The target is GSK3B interacting protein from amniotes. Its site includes a helix bearing R120, F123, L127 and L131, a neighboring stretch from E106 to Y109, and an acidic region around E37, D44 and E83.

Target sequence: RMETDCNPMELSSMSGFEEDSELNGFEGTDMKDMRLEAEAVVNDVLFAVSNMFVSKSLRCADNVAYINVETREGSRYCLELTEAGLRVVGYAFDQVDDDLQTPYHETVYSLLDSLSPAYREAFGNALLQRLEALKRDGQS

The starting design is a helical minibinder of 85 residues: SFEILENFEGLSYEEQIRIIREMIKFYLPKFRGELSSRKTKKKRKRIMEIFRDELWDFLQTDLGVSEDLKEPFEEQFEKVFEEEQ

Structure prediction before any mutation:
């Protein structure tokens, strides 16, 4: 198999991206970008969890990527990301339990909000701190 | 910190809208990766509506923002979303 890692070799042949779905109307870009999509998701929410990263050991083939997360409560999950959304597939890093029947969430916010009260609190605290800074700047 | 919540209800409509707009501008970058990964307009619109509704729920439930501001909030959300494309 040639899919043990999402190989960055495509970065050295950048011309392939220019002939993407825009030129030929093909919709293959979503499949090729799943690891990149997972990295973007991690970057979106890293501020509110203790640790989060795209799995290096689980395969990112077949329109799927895996994300490990440790919430501020110390709970660890392995998440599956597909075009259907995100779901918990394990209760440890890099763990996939094929028997687990967890719901898909359309957004990472919906999933983490369901798992981690500290995630919701961190999100709200960051927003309130921003507003307090705006108040001081605007009223002094 | 609760001073900002008390002051919010006493602010003019214009100041309330400005604060709501700043909340949206803080909120949307936290989900930029998910928004950009949805390649079709239909999927992106669906995700945008979910984020909009999630933020509104937070504003109403956790910050006590009045229901009267829901329509102005949704208008500002769409404006900021379009600007950050």

Nothing here has been measured: all structures and effects on binding are computed predictions. Each mutant is built on and compared with the reference, the best design so far. Below, residues belong to the binder unless marked as the target's.

Problem 1. If the binder carried Y27F+E34M, would it bind more strongly?

Solution. Yes, binding is predicted to strengthen, and this mutant becomes the reference. In helix 2, E34 makes hydrogen bonds but holds its negative charge near target D44. Methionine instead packs against target V41, L86 and T107, and the pose shifts. F27 keeps the contact with target F123. Trading repulsion for nonpolar packing is a plausible explanation, though neither substitution is tested alone.

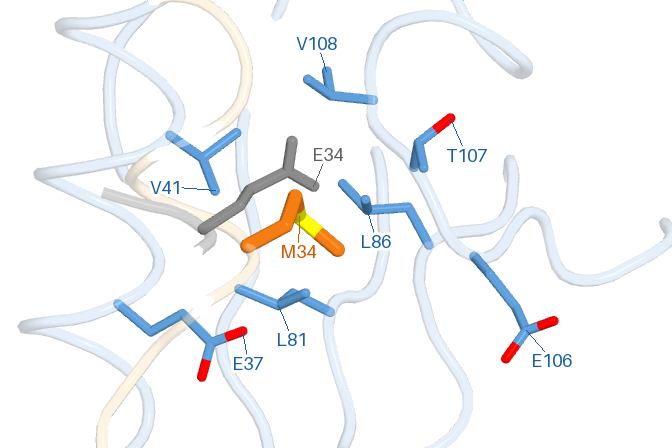
E34M among target V41, L86 and T107, with the old side chain gray, the new one orange and target residues blue. Throughout, dashed lines are the polar contacts of just the one model drawn; the description keeps to bonds found in a majority of the models.

Problem 2. What happens to binding in the E22V+G33H mutant?

Solution. It likely drops sharply. In the reference, E22 lies against target L134 and G33 makes a backbone hydrogen bond to target D44. The mutant cannot be placed reliably. Histidine may be too bulky where glycine lets helix 2 approach closely.

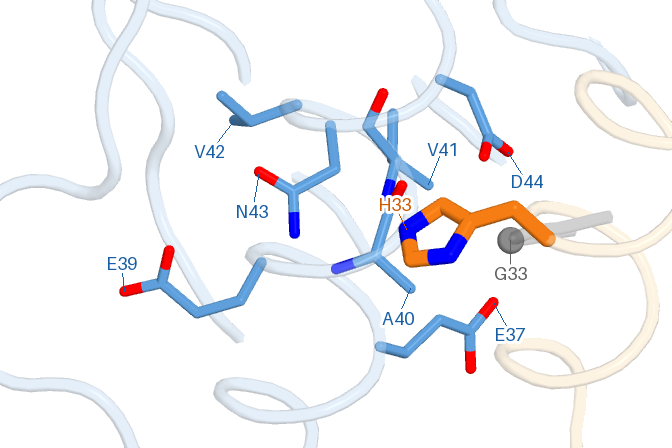
G33H overlaid on the reference pose, near target A40, V41 and D44.

Problem 3. How does E22Q+E54N compare with the reference?

Solution. It probably underperforms. Q22 still meets target L134. In helix 3, N54 keeps the hydrogen bond to target T107 but stops packing against it, and K43 loses its salt bridge to target E106. Shorter reach or the removal of two charges could be responsible.

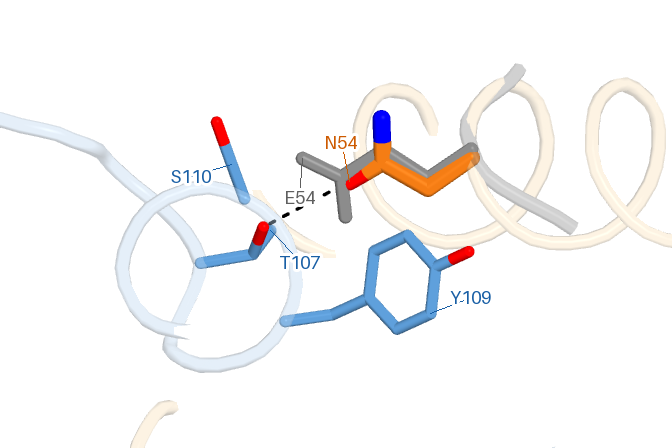
E54N beside target T107, Y109 and S110.

Problem 4. Would R38L+D57N strengthen binding?

Solution. No, it is expected to weaken greatly, and no dependable pose emerges. Loop residue R38 pairs with target E83, and D57 in helix 3 with target R120. Neutral replacements can form neither salt bridge, which may explain the loss.

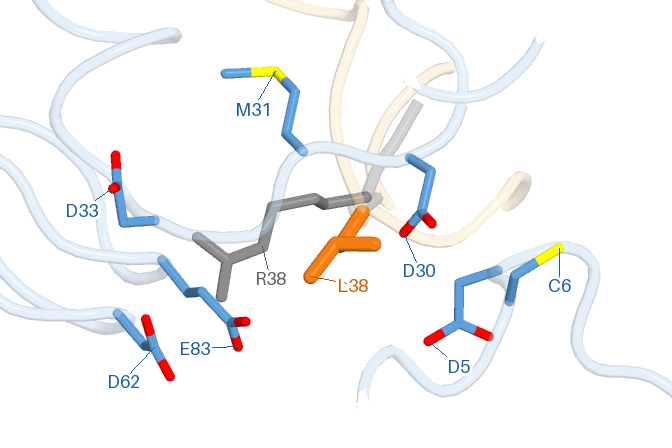
R38L overlaid on the reference pose, near target M31 and E83.

Problem 5. What happens to binding with F2Y+L59D?

Solution. It likely falls steeply, leaving the pose uncertain. F2, in the opening loop, rests on target L128, Q129 and E132. L59 has no lasting target contact, so a charge there may act by destabilizing helix 3, although tyrosine's part cannot be separated.

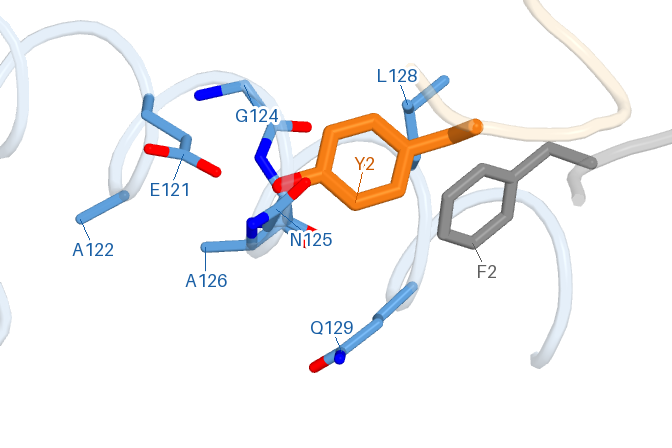
F2Y overlaid on the reference pose, near target N125, L128 and Q129.

Problem 6. How does F31A+S37A+L63M fare against the reference?

Solution. It probably outperforms it, and all three substitutions are carried forward. Removing the F31 ring gives up contacts with target T107 and Y109, but the pose shifts. A37 settles against target E37, and M63 packs against target G124 and L127, where leucine only grazes the latter. M34 also reaches target L81 and G85, suggesting a better overall fit.

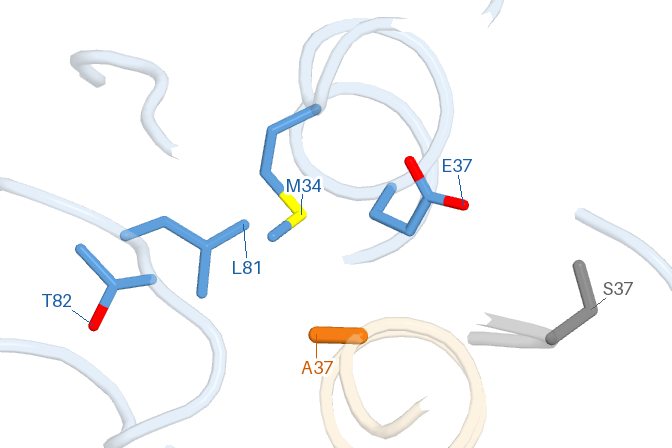
S37A near target M34, E37 and L81, with the old binder overlaid on the new pose.

Problem 7. If the binder carried F26S+I50R, would binding get stronger?

Solution. No, it is predicted to become much weaker. The F26 ring in helix 2 spans target A126, L127 and R130, whereas serine reaches only the last. In helix 3, R50 keeps target T107 but loses target E106. Lost nonpolar packing is a likely cause.

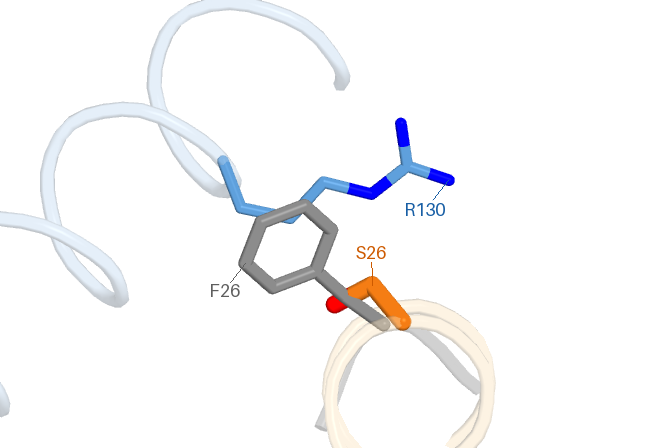
F26S beside target R130, with the old binder overlaid on the new pose.

Problem 8. What happens to binding in E22K+R32A+I50V?

Solution. It likely goes down. K22 touches target L131, but the charge reversal removes a salt bridge to target R130. The smaller V50 only skims target E106 and T107. A32 preserves the hydrogen bond to target D44, as expected for a bond made through the backbone.

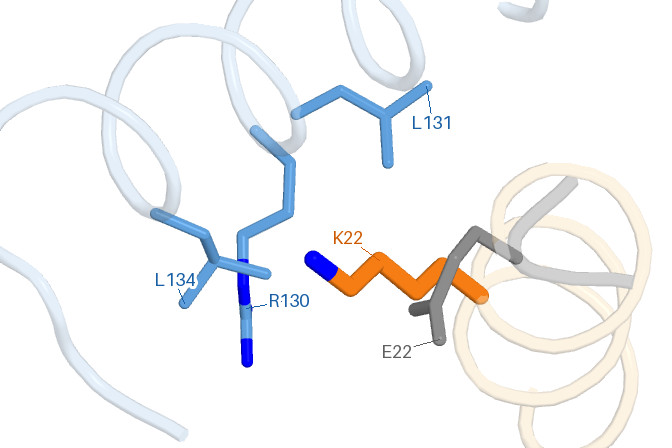
E22K near target R130, L131 and L134.

Problem 9. How does F2S+I4V+R32Q compare with the reference?

Solution. It probably does worse. In the opening loop, V4 exchanges target L128 and L131 for target E132, while S2 makes fuller contact with target L128. Q32 retains the backbone bond. Poorer nonpolar cover of the target leucines may matter.

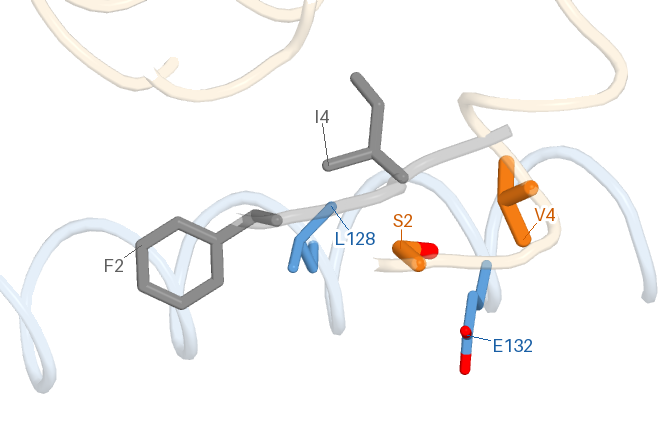
I4V and F2S near target L128 and E132, with the old binder overlaid on the new pose.

Problem 10. Would I4V+F51Y make binding stronger?

Solution. Yes, predicted binding improves, making this the new reference. V4 keeps target L128 but loses target L131, and Y51 in helix 3 meets target T107 as phenylalanine does. These contacts do not explain the gain. I4V also occurs in the preceding, weaker mutant, so the accompanying substitutions evidently matter.

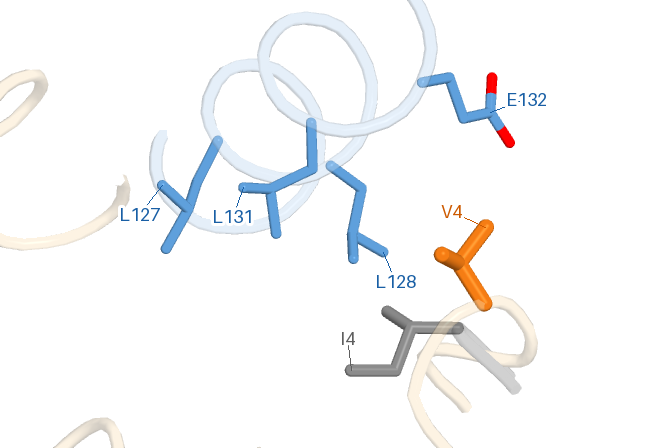
I4V near target L127, L128, L131 and E132.

Problem 11. What happens to binding with F2M+K39R+E54W?

Solution. It likely declines. M2 moves from target G124 to L128, and loop residue R39 leaves target E83 for a salt bridge with target E37. W54 gains target F123 and D113 but forfeits its hydrogen bond and packing with target T107. M34 and R38 also lose contacts, and the additions apparently fail to compensate.

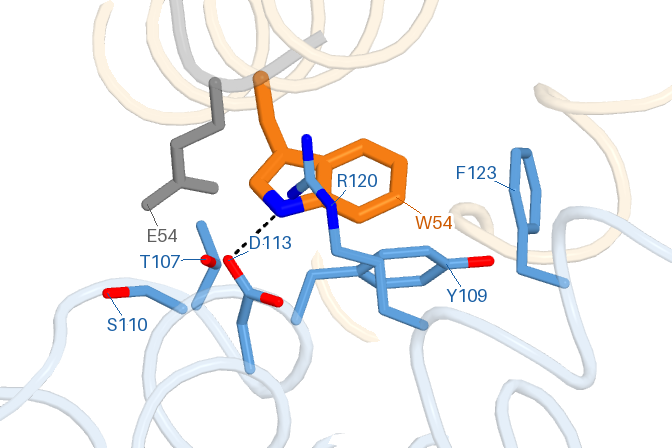
E54W among target T107, Y109, D113 and F123.

Problem 12. How does S36N+K41R measure up to the reference?

Solution. It probably matches it, and the reference stays. In helix 2, N36 makes fuller contact with target E37, while R41 in helix 3 loses lysine's contact with target D20. These changes may cancel, or both may matter little.

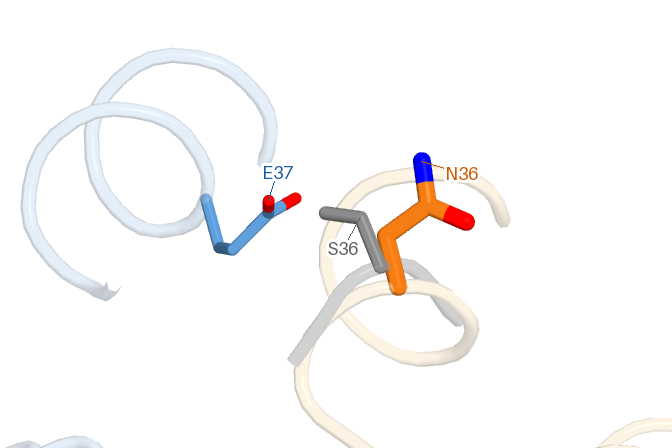
S36N beside target E37.

Problem 13. If the binder carried F2V+E54Q+D62R, would it bind more tightly?

Solution. No, modelled binding is far weaker. In helix 3, D62R replaces a salt bridge to target R120 with a like charge, plausibly repelling it. The pose also shifts, V2 loses target G124 and Q54 loses target T107, so the cost may be shared.

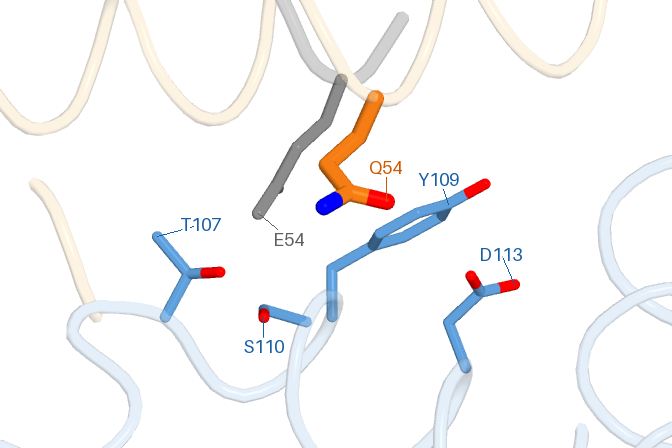
E54Q near target T107, Y109 and D113.

Problem 14. What happens to binding in A37N+D57Y?

Solution. It likely plunges, and the complex cannot be modelled with confidence. Tyrosine cannot reproduce the D57 salt bridge to target R120, and asparagine may crowd the spot where A37 meets target E37.

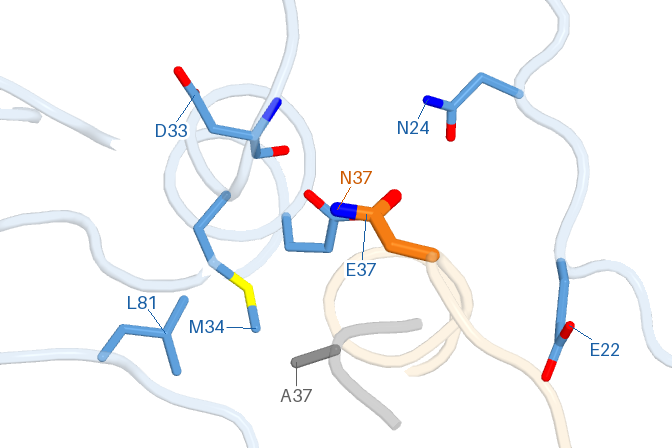
A37N overlaid on the reference pose, near target M34, E37 and L81.

Problem 15. How does F26Y+F27N+R44E compare with the reference?

Solution. It probably falls far short, with no trustworthy pose. Both phenylalanines lie against target F123, and F26 also covers target L127, so added polarity may suit this greasy patch poorly. R44 has no stable target contact, leaving its role unclear.

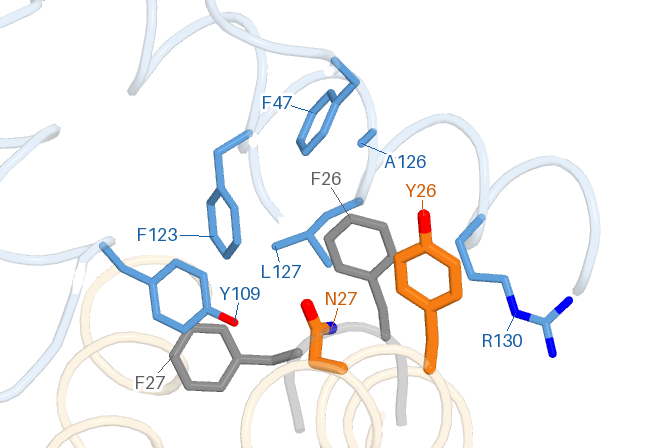
F26Y and F27N near target F123, L127 and R130.

Problem 16. Would E54D+D62E strengthen binding?

Solution. No, it is predicted to weaken greatly, although both charges are conserved. The shorter D54 still hydrogen-bonds to target T107 but no longer packs against it, and E62 keeps the bridge to target R120. Side-chain length may matter, but the contacts hardly account for so large a loss.

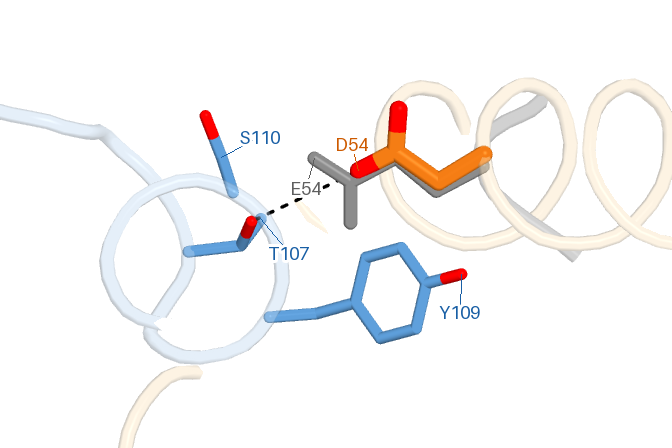
E54D beside target T107, Y109 and S110.

Problem 17. What happens to binding with F27Y+S36E+A37S?

Solution. It likely goes far down. Y27 still meets target F123, S37 still meets target E37, and position 36 still only brushes that glutamate. The contacts offer little explanation, though a new acid near target E37 or the two restored hydroxyls could be costly.

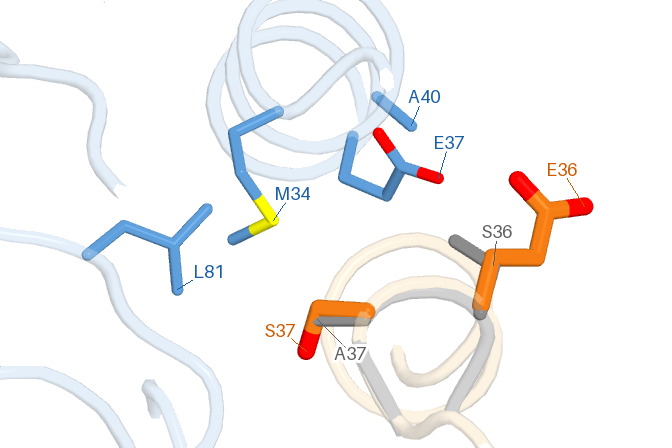
A37S and S36E near target M34, E37 and A40.

Problem 18. How does I19V+A37R+M63N fare against the reference?

Solution. It probably underperforms by a wide margin. V19 in helix 2 nearly loses target L131, and polar N63 gives up target L127 and L128. R37 adds a contact with target E83, which apparently cannot offset the thinner hydrophobic packing.

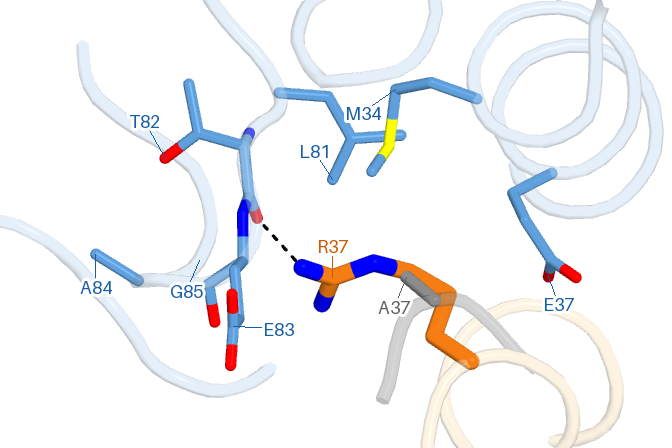
A37R near target E37, L81 and E83.

Problem 19. If the binder carried F2L+R38L, would binding get stronger?

Solution. No, it is expected to be much weaker. L2 loses target G124, and L38 cannot supply arginine's hydrogen bonds to the backbone of target E83 and E106. M34 loses packing too, suggesting that R38 helps seat this region.

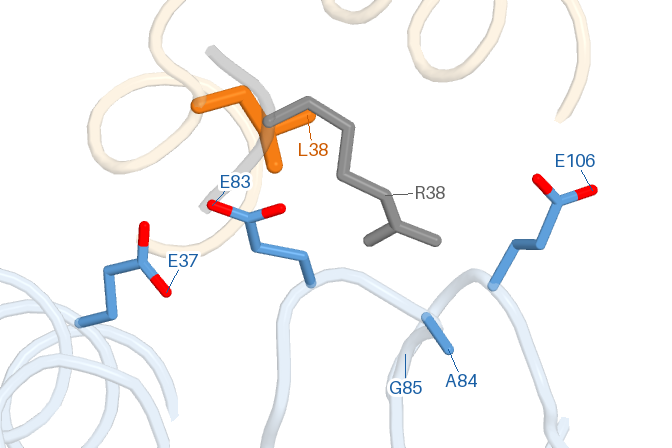
R38L near target E83, G85 and E106.

The best design is the mutant from Problem 10, carrying I4V+Y27F+F31A+E34M+S37A+F51Y+L63M relative to the start. It is predicted to bind far better than the starting design, with a confidently modelled interface.

Final sequence: SFEVLENFEGLSYEEQIRIIREMIKFFLPKARGMLSARKTKKKRKRIMEIYRDELWDFLQTDMGVSEDLKEPFEEQFEKVFEEEQ

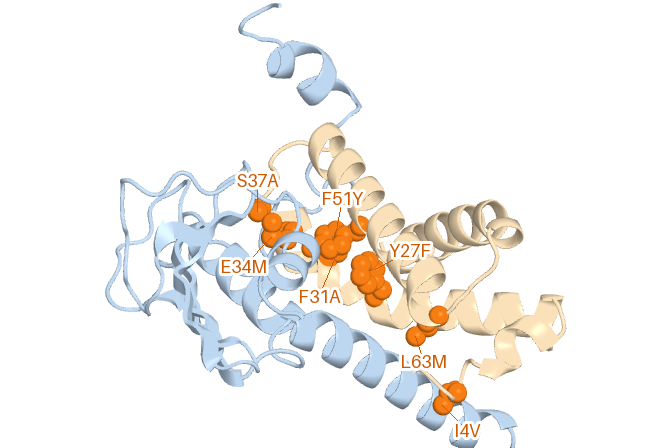
The final complex, with the target pale blue, the binder pale orange and side chains that differ from the start as orange spheres.

The predictions favor hydrophobic cover of the target helix from F123 to L131, supplied by I19, M23, F26, F27, F58 and M63. They also favor methionine at 34 against target V41, L81 and L86, alanine at 31 and 37, and glycine at 33 beside target D44. Around target T107, they favor the bulk of I50 and Y51 and the reach of glutamate at 54. The preferred polar anchors are arginine at 38, bonding to the target backbone, and aspartates at 57 and 62, pairing with target R120.

Because every mutant combines substitutions, these individual preferences remain inferences. The predictions argue against making the main hydrophobic contacts smaller or more polar, placing like charges near target D44 or R120, and assuming that a swap is harmless because it conserves charge.